Mutating a nanobody against N-(5'-phosphoribosyl)anthranilate isomerase

The target is a bacterial N-(5'-phosphoribosyl)anthranilate isomerase: MSDVRVKVCGLTRREDAELALDLGAWTLGLIFFPASPRRCSEVEALRISRLARRRAEVCGVFVNAHLEEVVGLADALGLTMLQFHGDEGPAYCGQAARRTGCSVIKGASLRTRADLQALRTYATDFHLLDGAAAGLRGGTGRTFDWSLVAEHRGPTPVIVSGGLTPANVGEAIAATAPFAVDTASGTEAEPGVKDHALLEAFFGTVSAAAANVDAATDAAEVAAVVPPT

The starting binder is a nanobody, numbered sequentially along its chain: QVQLQESGGGLVQPGGSLRLSCAASGSIFNIVSMGWYRQAPGKQRELVAAILVTGIISYADSVKGRFTISRDNAKNTVYLQMNSLKPEDTAVYYCTAFDDERFLLYWGQGTQVTVSS

Predicted starting complex, target first:
């Protein structure tokens, strides 16, 4: 695992999306859940999708949306990925994939091993593990429970999420060795508005953490070939 | 843990009105919006209305102009005024609360609304 990809979620403005693309975002996340303070308007979503063309994946994020609405938005906006973070079952996810041709992320807010176990029934392209709920108290600075996230088993690539910031994403990468990390609120000035310095710092920390993992792997391989004497 | 207690459902004739209420309690500090979903028999749950703590309101197209959501922040209570009810409004109505930090939607137990002659 020489690269850790970055998904930048909760984008509502073109200038924030442009910075994410310039920093090398793998996926831009656009939230279409009306109860979210990070909800993206369809007008801005189209502008962001056009900006991202051939540069990154464009992911629509949904919570218990009607499948017809999802399919319509995917087509109208040119979405390339769909993230489902509610009670959507495996059959719903499969139908969404077949009807849109999009890659599908099934998201889970992990509280217990049972939440992790439930993901085993999903044959989606990715699993997004939101660790913010585990071991949390309300408010700030409360640590993620990386041990539960690290228990994910199976071939499905893992996106680690849940309050990731420049300050904590290095630990998350070291503990879980994910396919990608996801950031939303942890890089914001206010809900739906990115703090550009935080976003730059986030990408810098991810890059540094990936390099450290590669260096540790190389050192371990050298030690195994040249016995200490 | 957030607990949601709905009330106000029942049987009403077409064209009638009902008012639902939902009180939130428990660990509500991170709740940024409350709202209502509904589920008719054999259908997927669908969003009916949501109100953010900032006052921003969203409605499903099928209920615009007939339903009004409001919030009493002092009581941590959300209301759904349902006017001009139609048979297709028949469903179990669920209060919801959204925890922004955890990206977690809490659900009430649901209250039955039946619109029938």
């Amino acid at each position: 695992m020489s690269d850790v990809r970055v998904k930048v979620c909760g984008l509502t403005r073109r200038e924030d999306a442009e910075l994410a693309l310039d920093l090398g975002a793998w996926t831009l996340g656009l939230i279409f859940f009306p109860a979210s303070p990070r909800r993206c308007s369809e007008v801005e979503a189209l502008r962001i999708s056009r900006l991202a063309r051939r540069r990154a994946e464009v992911c629509g994020v949904f919570v218990n949306a009607h499948l017809e609405e999802v399919v319509g938005l995917a087509d109208a906006l040119g979405l390339t990925m769909l993230q489902f973070h509610g009670d959507e079952g495996p059959a719903y996810c499969g139908q969404a994939a077949r009807r849109t041709g999009c890659s599908v992320i099934k998201g889970a807010s992990l509280r217990t091993r049972a939440d992790l176990q439930a993901l085993r029934t999903y044959a989606t392209d990715f699993h997004l593990l939101d660790g913010a709920a585990a071991g949390l108290r309300g408010g700030t600075g409360r640590t993620f429970d990386w041990s539960l996230v690290a228990e994910h088993r199976g071939p499905t690539p893992v996106i680690v999420s849940g309050g990731l910031t420049p300050a904590n994403v290095g630990e998350a990468i070291a503990a879980t060795a994910p396919f990608a990390v996801d950031t939303a609120s942890g890089t914001e000035a206010e809900p739906g508005v990115k703090d550009h310095a935080l976003l730059e710092a986030f990408f810098g920390t991810v890059s540094a953490a990936a390099a450290n993992v590669d260096a540790a792997t190389d050192a371990a391989e050298v030690a195994a070939v040249v016995p200490p004497t | 843990q957030v607990q949601l207690q709905e009330s106000g459902g029942g049987l009403v004739q077409p064209g009638g009105s009902l008012r639902l209420s939902c009180a939130a309690s428990g660990s509500i500090f991170n709740i940024v919006s409350m709202g209502w979903y509904r589920q008719a028999p054999g259908k997927q749950r669908e969003l009916v209305a949501a109100i953010l703590v900032t006052g921003i309101i969203s409605y499903a197209d099928s209920v615009k102009g007939r339903f009004t959501i409001s919030r009493d922040n002092a009581k941590n209570t959300v209301y759904l005024q349902m006017n001009s009810l139609k048979p297709e409004d028949t469903a179990v109505y669920y209060c919801t609360a959204f925890d922004d930090e955890r990206f977690l939607l809490y659900w009430g137990q649901g209250t039955q609304v039946t619109v029938s002659s």

All structures and effects on binding described here are computed predictions rather than measurements.

The sequence containing F103D, L104R and Y106F is predicted to bind the target far more loosely than the starting design. In the binder's CDR3 loop, Phe103 originally rests against target Val63 and His85 and makes a backbone hydrogen bond to Ser109, while Leu104 meets target Arg111 and Tyr106 just grazes it. The variant cannot be placed reliably on the target. Burying an aspartate and bringing two arginines together could each be costly.

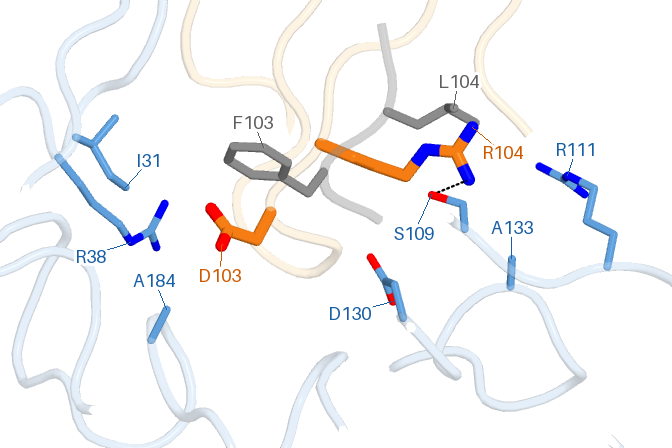
F103D and L104R are shown with target Arg38, Ser109, Arg111 and Asp130, with old side chains in gray, new ones in orange and target residues in blue. These views use one predicted model apiece and draw its polar contacts as dashes; the text follows the consensus of the predictions, so the two can differ.

The S33F, F103Y and L104D variant loses a great deal of predicted affinity. Binder Ser33, in CDR1, lies against target Ala35 and hydrogen bonds to its backbone, whereas phenylalanine has no hydroxyl and needs much more room. The other mutations add polarity to two hydrophobic CDR3 contacts. Without a dependable model of the complex, any of the three could be responsible.

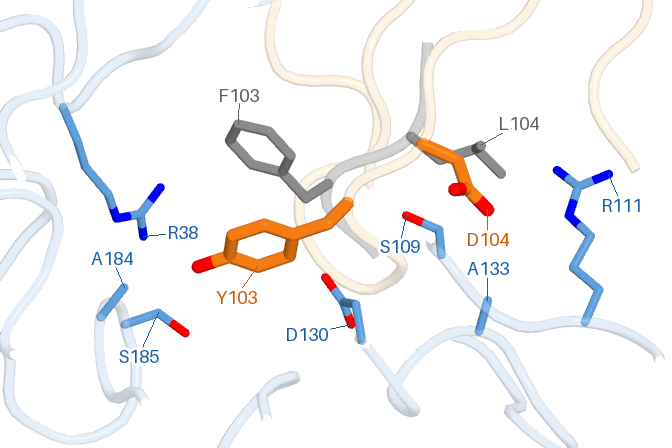
F103Y and L104D, laid onto the earlier design's pose, appear with target Arg38, Ser109, Arg111 and Asp130.

When introduced into the starting binder, M34R and F103M are predicted to impair binding. Binder Met34, in CDR1, has no lasting contact with the target, while F103M replaces the ring beside target Val63 and His85 with a flexible chain. No clear binding arrangement emerges, so the cause remains open.

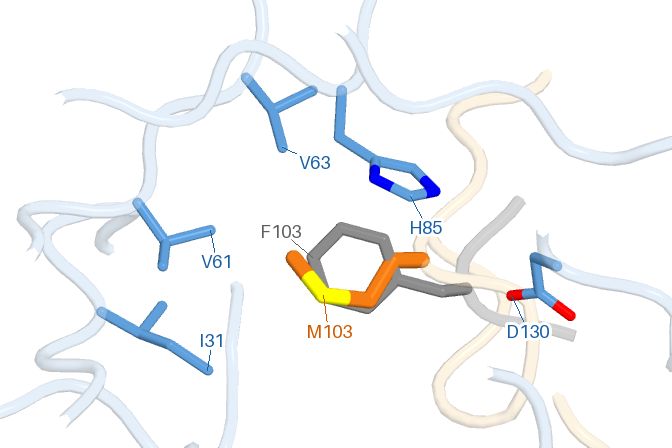
F103M is shown among target Ile31, Val61, Val63, His85 and Asp130.

Prediction places N30G with F103M far below the starting design. Binder Asn30, in CDR1, makes no regular target contact, so the only direct contact altered is again at position 103. Glycine might loosen CDR1, but the variant's placement is too uncertain to show what changes.

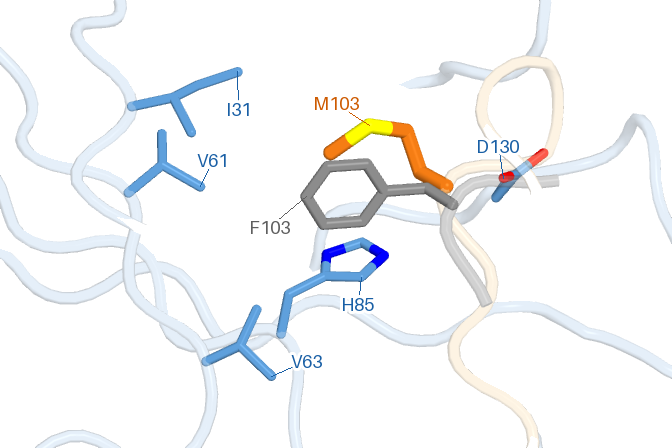
F103M appears with target Val61, Val63 and His85.

F29S with F103M, compared with the starting design, is predicted to reduce affinity sharply. Binder Phe29 is another CDR1 residue without a consistent target partner, and again the complex cannot be modelled with confidence. The shared F103M looks unfavorable in this background, although it has not been tested alone.

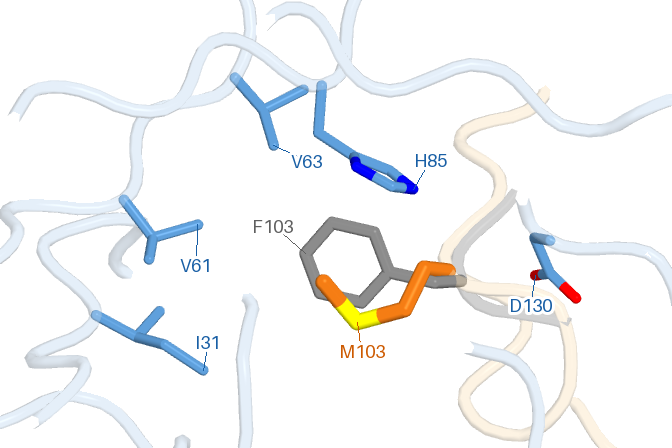
F103M is viewed alongside target Val63, His85 and Asp130.

For A50V and S58P, both in CDR2, predicted binding holds about level. Binder Val50 touches target Ala35 as the alanine does, and Pro58 trades the serine's hydrogen bond to target Arg39 for packing against Pro34. Elsewhere, binder Phe103 gains contact with target Val61, and binder Leu52 loses contact with target Pro37. These changes appear to cancel, and the starting sequence remains the best design so far.

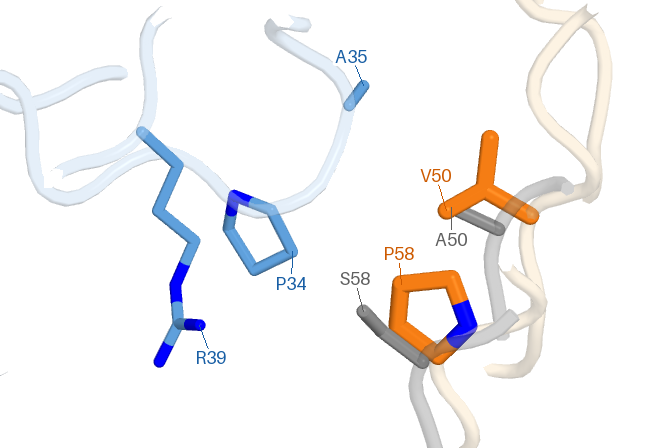
A50V and S58P are shown with target Pro34, Ala35 and Arg39.

The sequence containing V53N and F98W is predicted to bind more tightly. Position 53, in CDR2, has no persistent target contact with either side chain. In CDR3, Phe98 lies against target Phe33, Ala35 and Ser36, whereas Trp98 spans target Phe33 and Val63. The larger ring may help by bridging two target loops, though an indirect contribution from Asn53 cannot be excluded. Both mutations are carried forward.

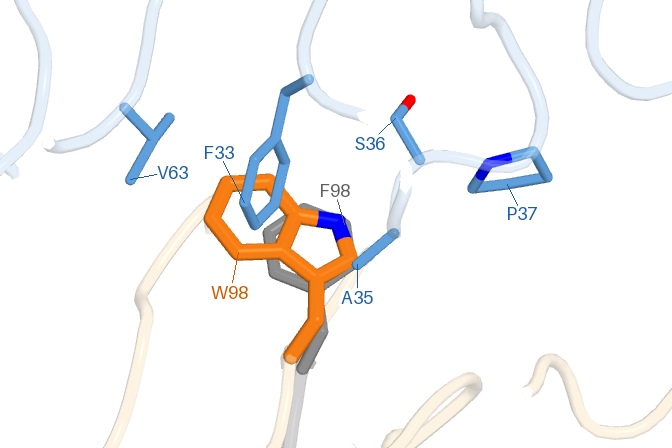
F98W is shown with target Phe33, Ala35, Ser36, Pro37 and Val63.

The F103M and L104I variant of this new design gains predicted affinity. Binder Met103 keeps the contact with target His85 and the backbone hydrogen bond to Ser109, but gives up the ring's contact with Val61. Binder Leu104 only brushes target Ser109 and Arg111 in this background, while Ile104 settles against Arg111 and Ala133. The branching of isoleucine may fit that surface better. Since F103M earlier accompanies losses, its effect may depend on neighbors such as binder Trp98 and Ile104. Both mutations join the best design so far.

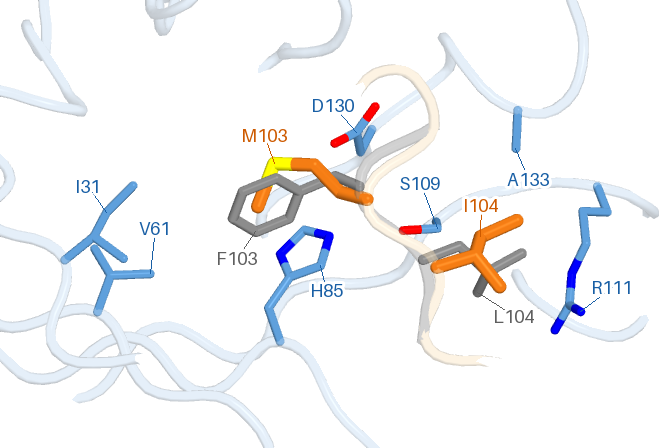
F103M and L104I appear with target Val61, His85, Ser109, Arg111 and Ala133.

When introduced into this binder, F29S, I56T and D99E have essentially no effect on predicted binding. The positions lie in CDR1, CDR2 and CDR3, respectively, and none engages the target steadily before or after mutation. The variant is not kept.

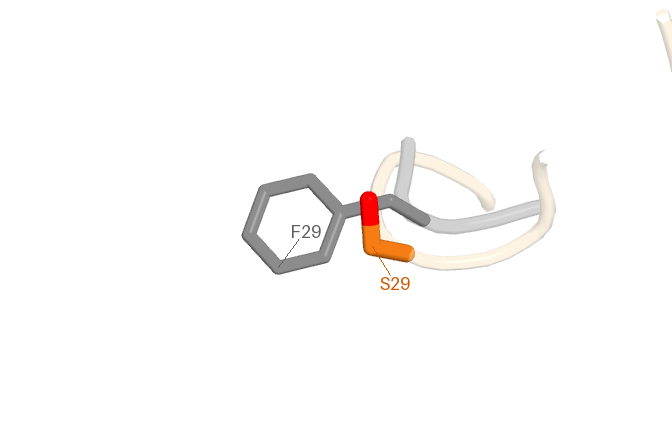
F29S is shown with no target residue close enough to be drawn.

Modelling places I56T and D99E below the best design so far. Neither position has a stable target contact, yet binder Ile104 loses its packing against target Arg111, which suggests an indirect shift in CDR3. This variant differs from the preceding one only in lacking F29S, so that mutation seems to offset the pair's cost, in a way the contacts do not explain.

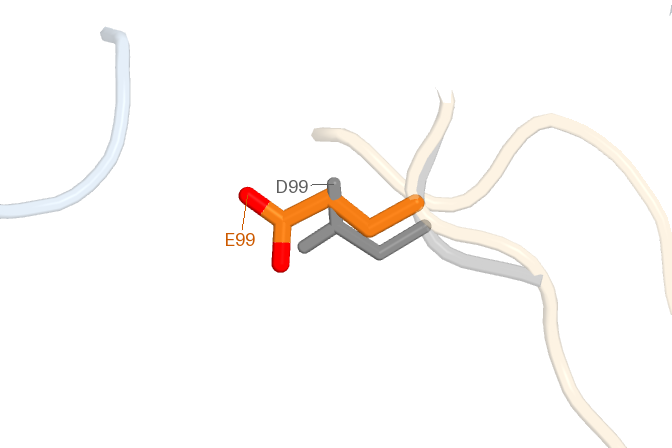
D99E is shown without target residues, as none lies close enough.

V32W, I104L and L105Q, compared with the best design so far, are predicted to reduce affinity greatly. Binder Trp32, in CDR1, retains the valine's contact with target Pro37 and adds Pro191. Binder Leu104 keeps target Arg111 and Ala133 and adds Ser109. Binder Gln105 hydrogen bonds to target Asn64, but the leucine's packing against target Phe33 disappears. Losing that hydrophobic contact is one plausible cause, and the added contacts evidently do not guarantee a better fit.

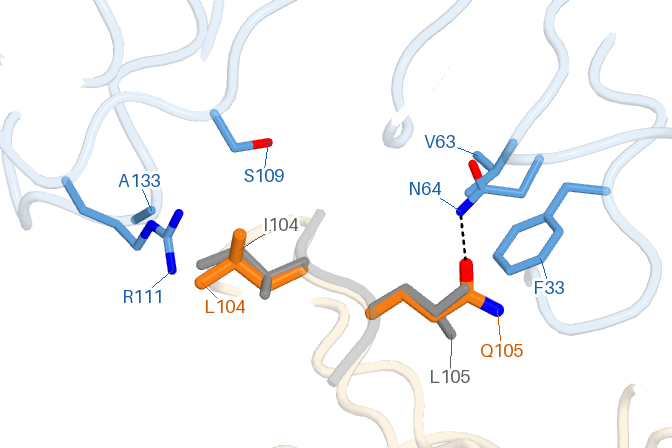
I104L and L105Q appear with target Phe33, Asn64, Ser109, Arg111 and Ala133.

For N30Q, S33Y and L105G, predicted binding worsens severely. The variant has no trustworthy placement, so only the old contacts offer clues. Binder Asn30 has no steady contact to lose, but tyrosine probably crowds target Ala35 where binder Ser33 fits, and Gly105 has no side chain to cover target Phe33. Both aromatic replacements of Ser33, and both replacements of Leu105, thus accompany large losses.

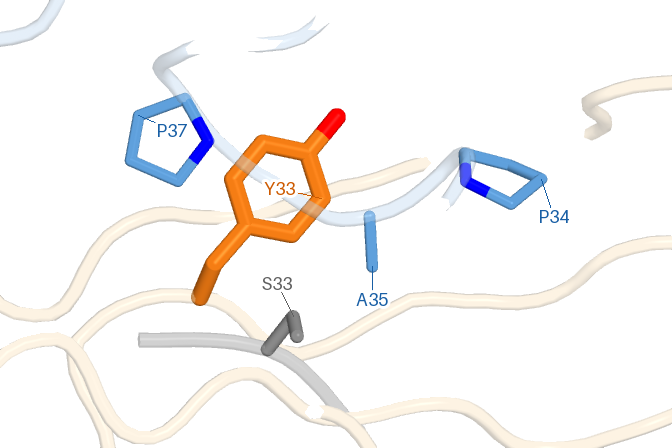
S33Y is shown with target Pro34, Ala35 and Pro37.

The sequence containing W98F and I104L is predicted to bind far more loosely than the best design so far. Binder Phe98 keeps target Phe33 but loses Val63, and binder Leu104 keeps target Arg111 but loses Ala133. The backbone hydrogen bond from binder Arg102 to target Ser109 also goes. In the framework, binder Arg45 gains a salt bridge to target Asp87, and binder Glu46 packs against and hydrogen bonds to target His66. These gains apparently cannot make up for a poorly seated CDR3.

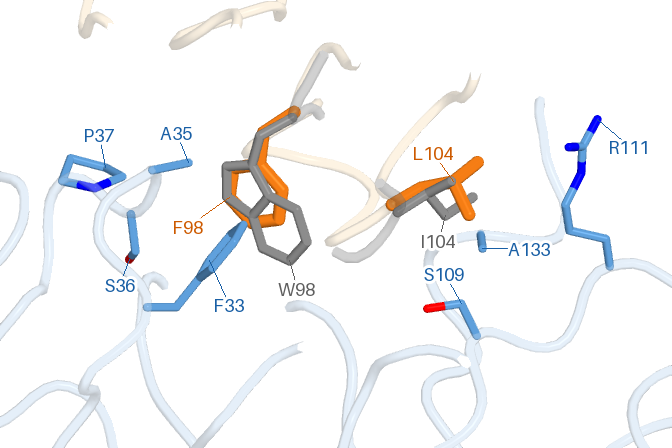
W98F and I104L appear with target Phe33, Ala35, Ser109, Arg111 and Ala133.

The N30G, W98F and M103F variant loses predicted affinity. Position 30 still makes no steady contact. Binder Phe98 touches target Phe33 and Ala35 in place of Phe33 and Val63, while binder Phe103 picks up Val63 and preserves the contacts with His85 and Ser109. Target Val63 is therefore still covered, suggesting that tryptophan and methionine together fill this region better than two phenylalanines.

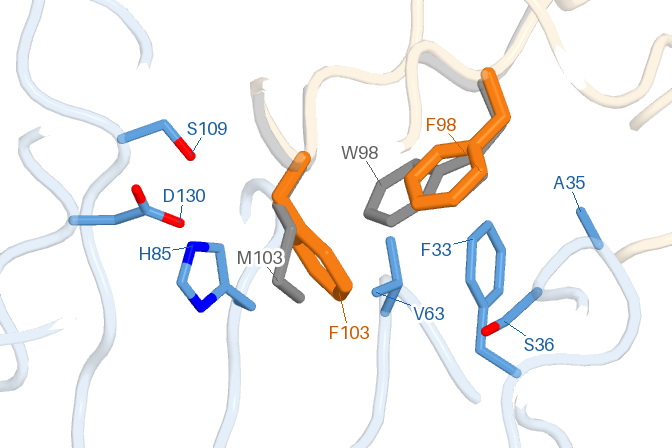
M103F and W98F are shown with target Phe33, Ala35, Val63, His85 and Ser109.

When introduced into the best design so far, S58A and I104V are expected to impair binding. Binder Ala58 lacks the hydroxyl that bonds to target Arg39 and only skims Pro34. Binder Val104, one carbon smaller than isoleucine, leaves target Arg111 and Ala133 and scarcely reaches Ser109. Either loss could explain the result, which comes despite a salt bridge gained between binder Arg45 and target Asp87.

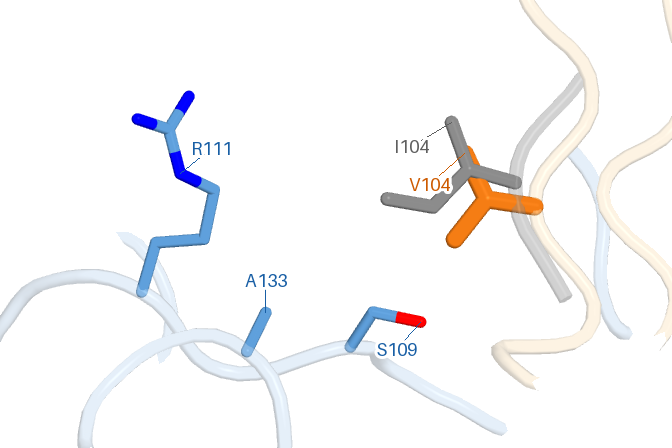
I104V appears with target Ser109, Arg111 and Ala133.

Prediction places S58E with D100Y far below the best design so far. Before mutation, binder Ser58 hydrogen bonds to target Arg39, and binder Asp100, in CDR3, lies against target Pro37 and forms a salt bridge with Arg38. Tyrosine removes that charge pairing and adds bulk, while glutamate may be too long for the serine's place. Both explanations are tentative because no reliable complex is obtained.

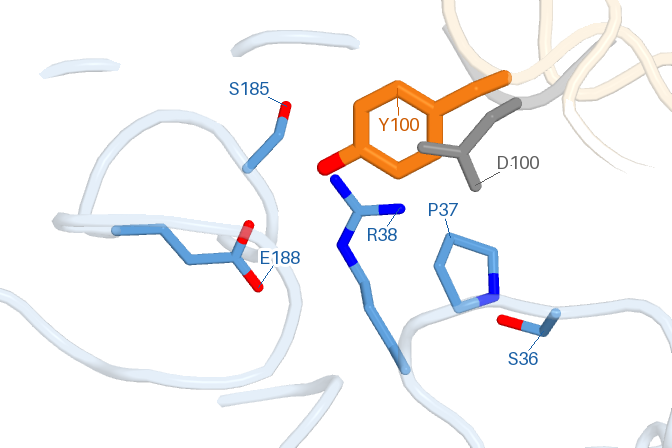
D100Y, laid onto the earlier design's pose, is shown with target Ser36, Pro37, Arg38 and Glu188.

N30G, M34R and R102K, compared with the best design so far, are predicted to enhance affinity. In CDR3, Lys102 retains the arginine's backbone hydrogen bond to target Ser109 and its contact with Ala133, while exchanging Leu136 for Ala132. The slimmer side chain may sit better against these two helical alanines. Neither CDR1 position contacts the target consistently before or after, but either could influence loop shape, so the gain belongs to the group. All three mutations are kept.

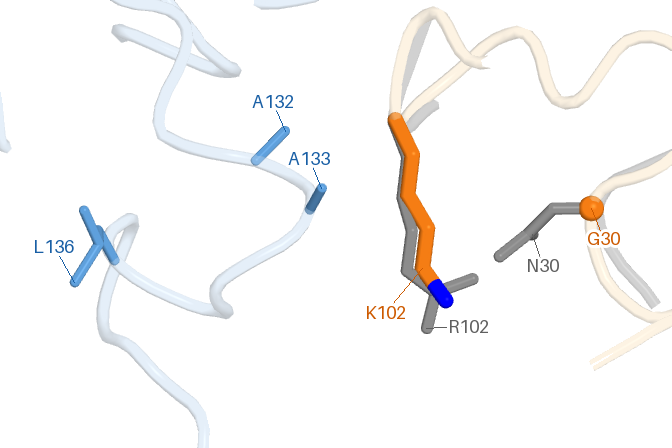
R102K and N30G are shown with target Ala132, Ala133 and Leu136.

The best design overall carries N30G, M34R, V53N, F98W, R102K, F103M and L104I. Its interface is modelled with confidence, and it is predicted to bind far better than the starting design.

Its sequence is: QVQLQESGGGLVQPGGSLRLSCAASGSIFGIVSRGWYRQAPGKQRELVAAILNTGIISYADSVKGRFTISRDNAKNTVYLQMNSLKPEDTAVYYCTAWDDEKMILYWGQGTQVTVSS

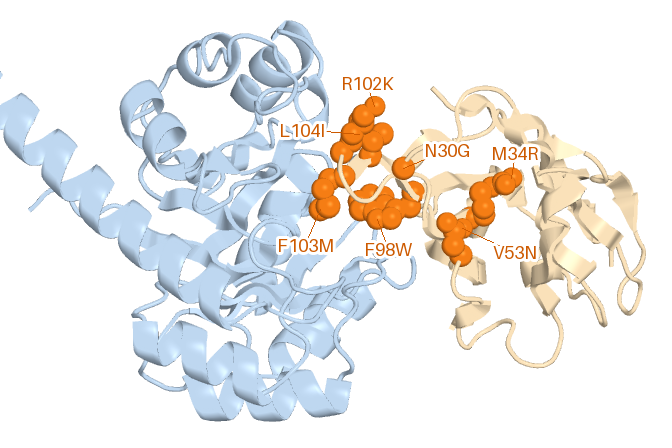
The whole final complex is shown with the target in pale blue, the binder in pale orange and the side chains that differ from the start as orange spheres.

The predictions favor a binder that fits closely around the target loop from Phe33 to Arg39. Hydrophobic side chains at binder Val32, Leu47, Ala50 and Leu52 cover its prolines and alanine. Small hydroxyl side chains at binder Ser33 and Ser58 bond to the backbone of target Ala35 and to Arg39, respectively, and the acidic binder Asp100 pairs with target Arg38. The final framework extends the interface, with binder Tyr37 against target Asn64, Gln44 at target Leu67 and Tyr92, and Trp107 bonded to target Asp87.

In CDR3, the favored combination is a large aromatic Trp98 across target Phe33 and Val63, a flexible, nonpolar Met103 against target His85, and a branched Ile104 against target Arg111. Binder Lys102 lies along target Ala132 and Ala133, and positions 102 and 103 both make backbone hydrogen bonds to target Ser109.

The predictions disfavor variants with aromatic bulk at binder position 33, a return to phenylalanine at 98, loss of the acid at 100, charge at 103 or 104, or glutamine or glycine at 105. Even leucine or valine in place of Ile104 accompanies weaker predicted binding. Because these preferences come from grouped mutations, they are best applied in combination, with a well-seated CDR3 taking priority over extra contacts elsewhere.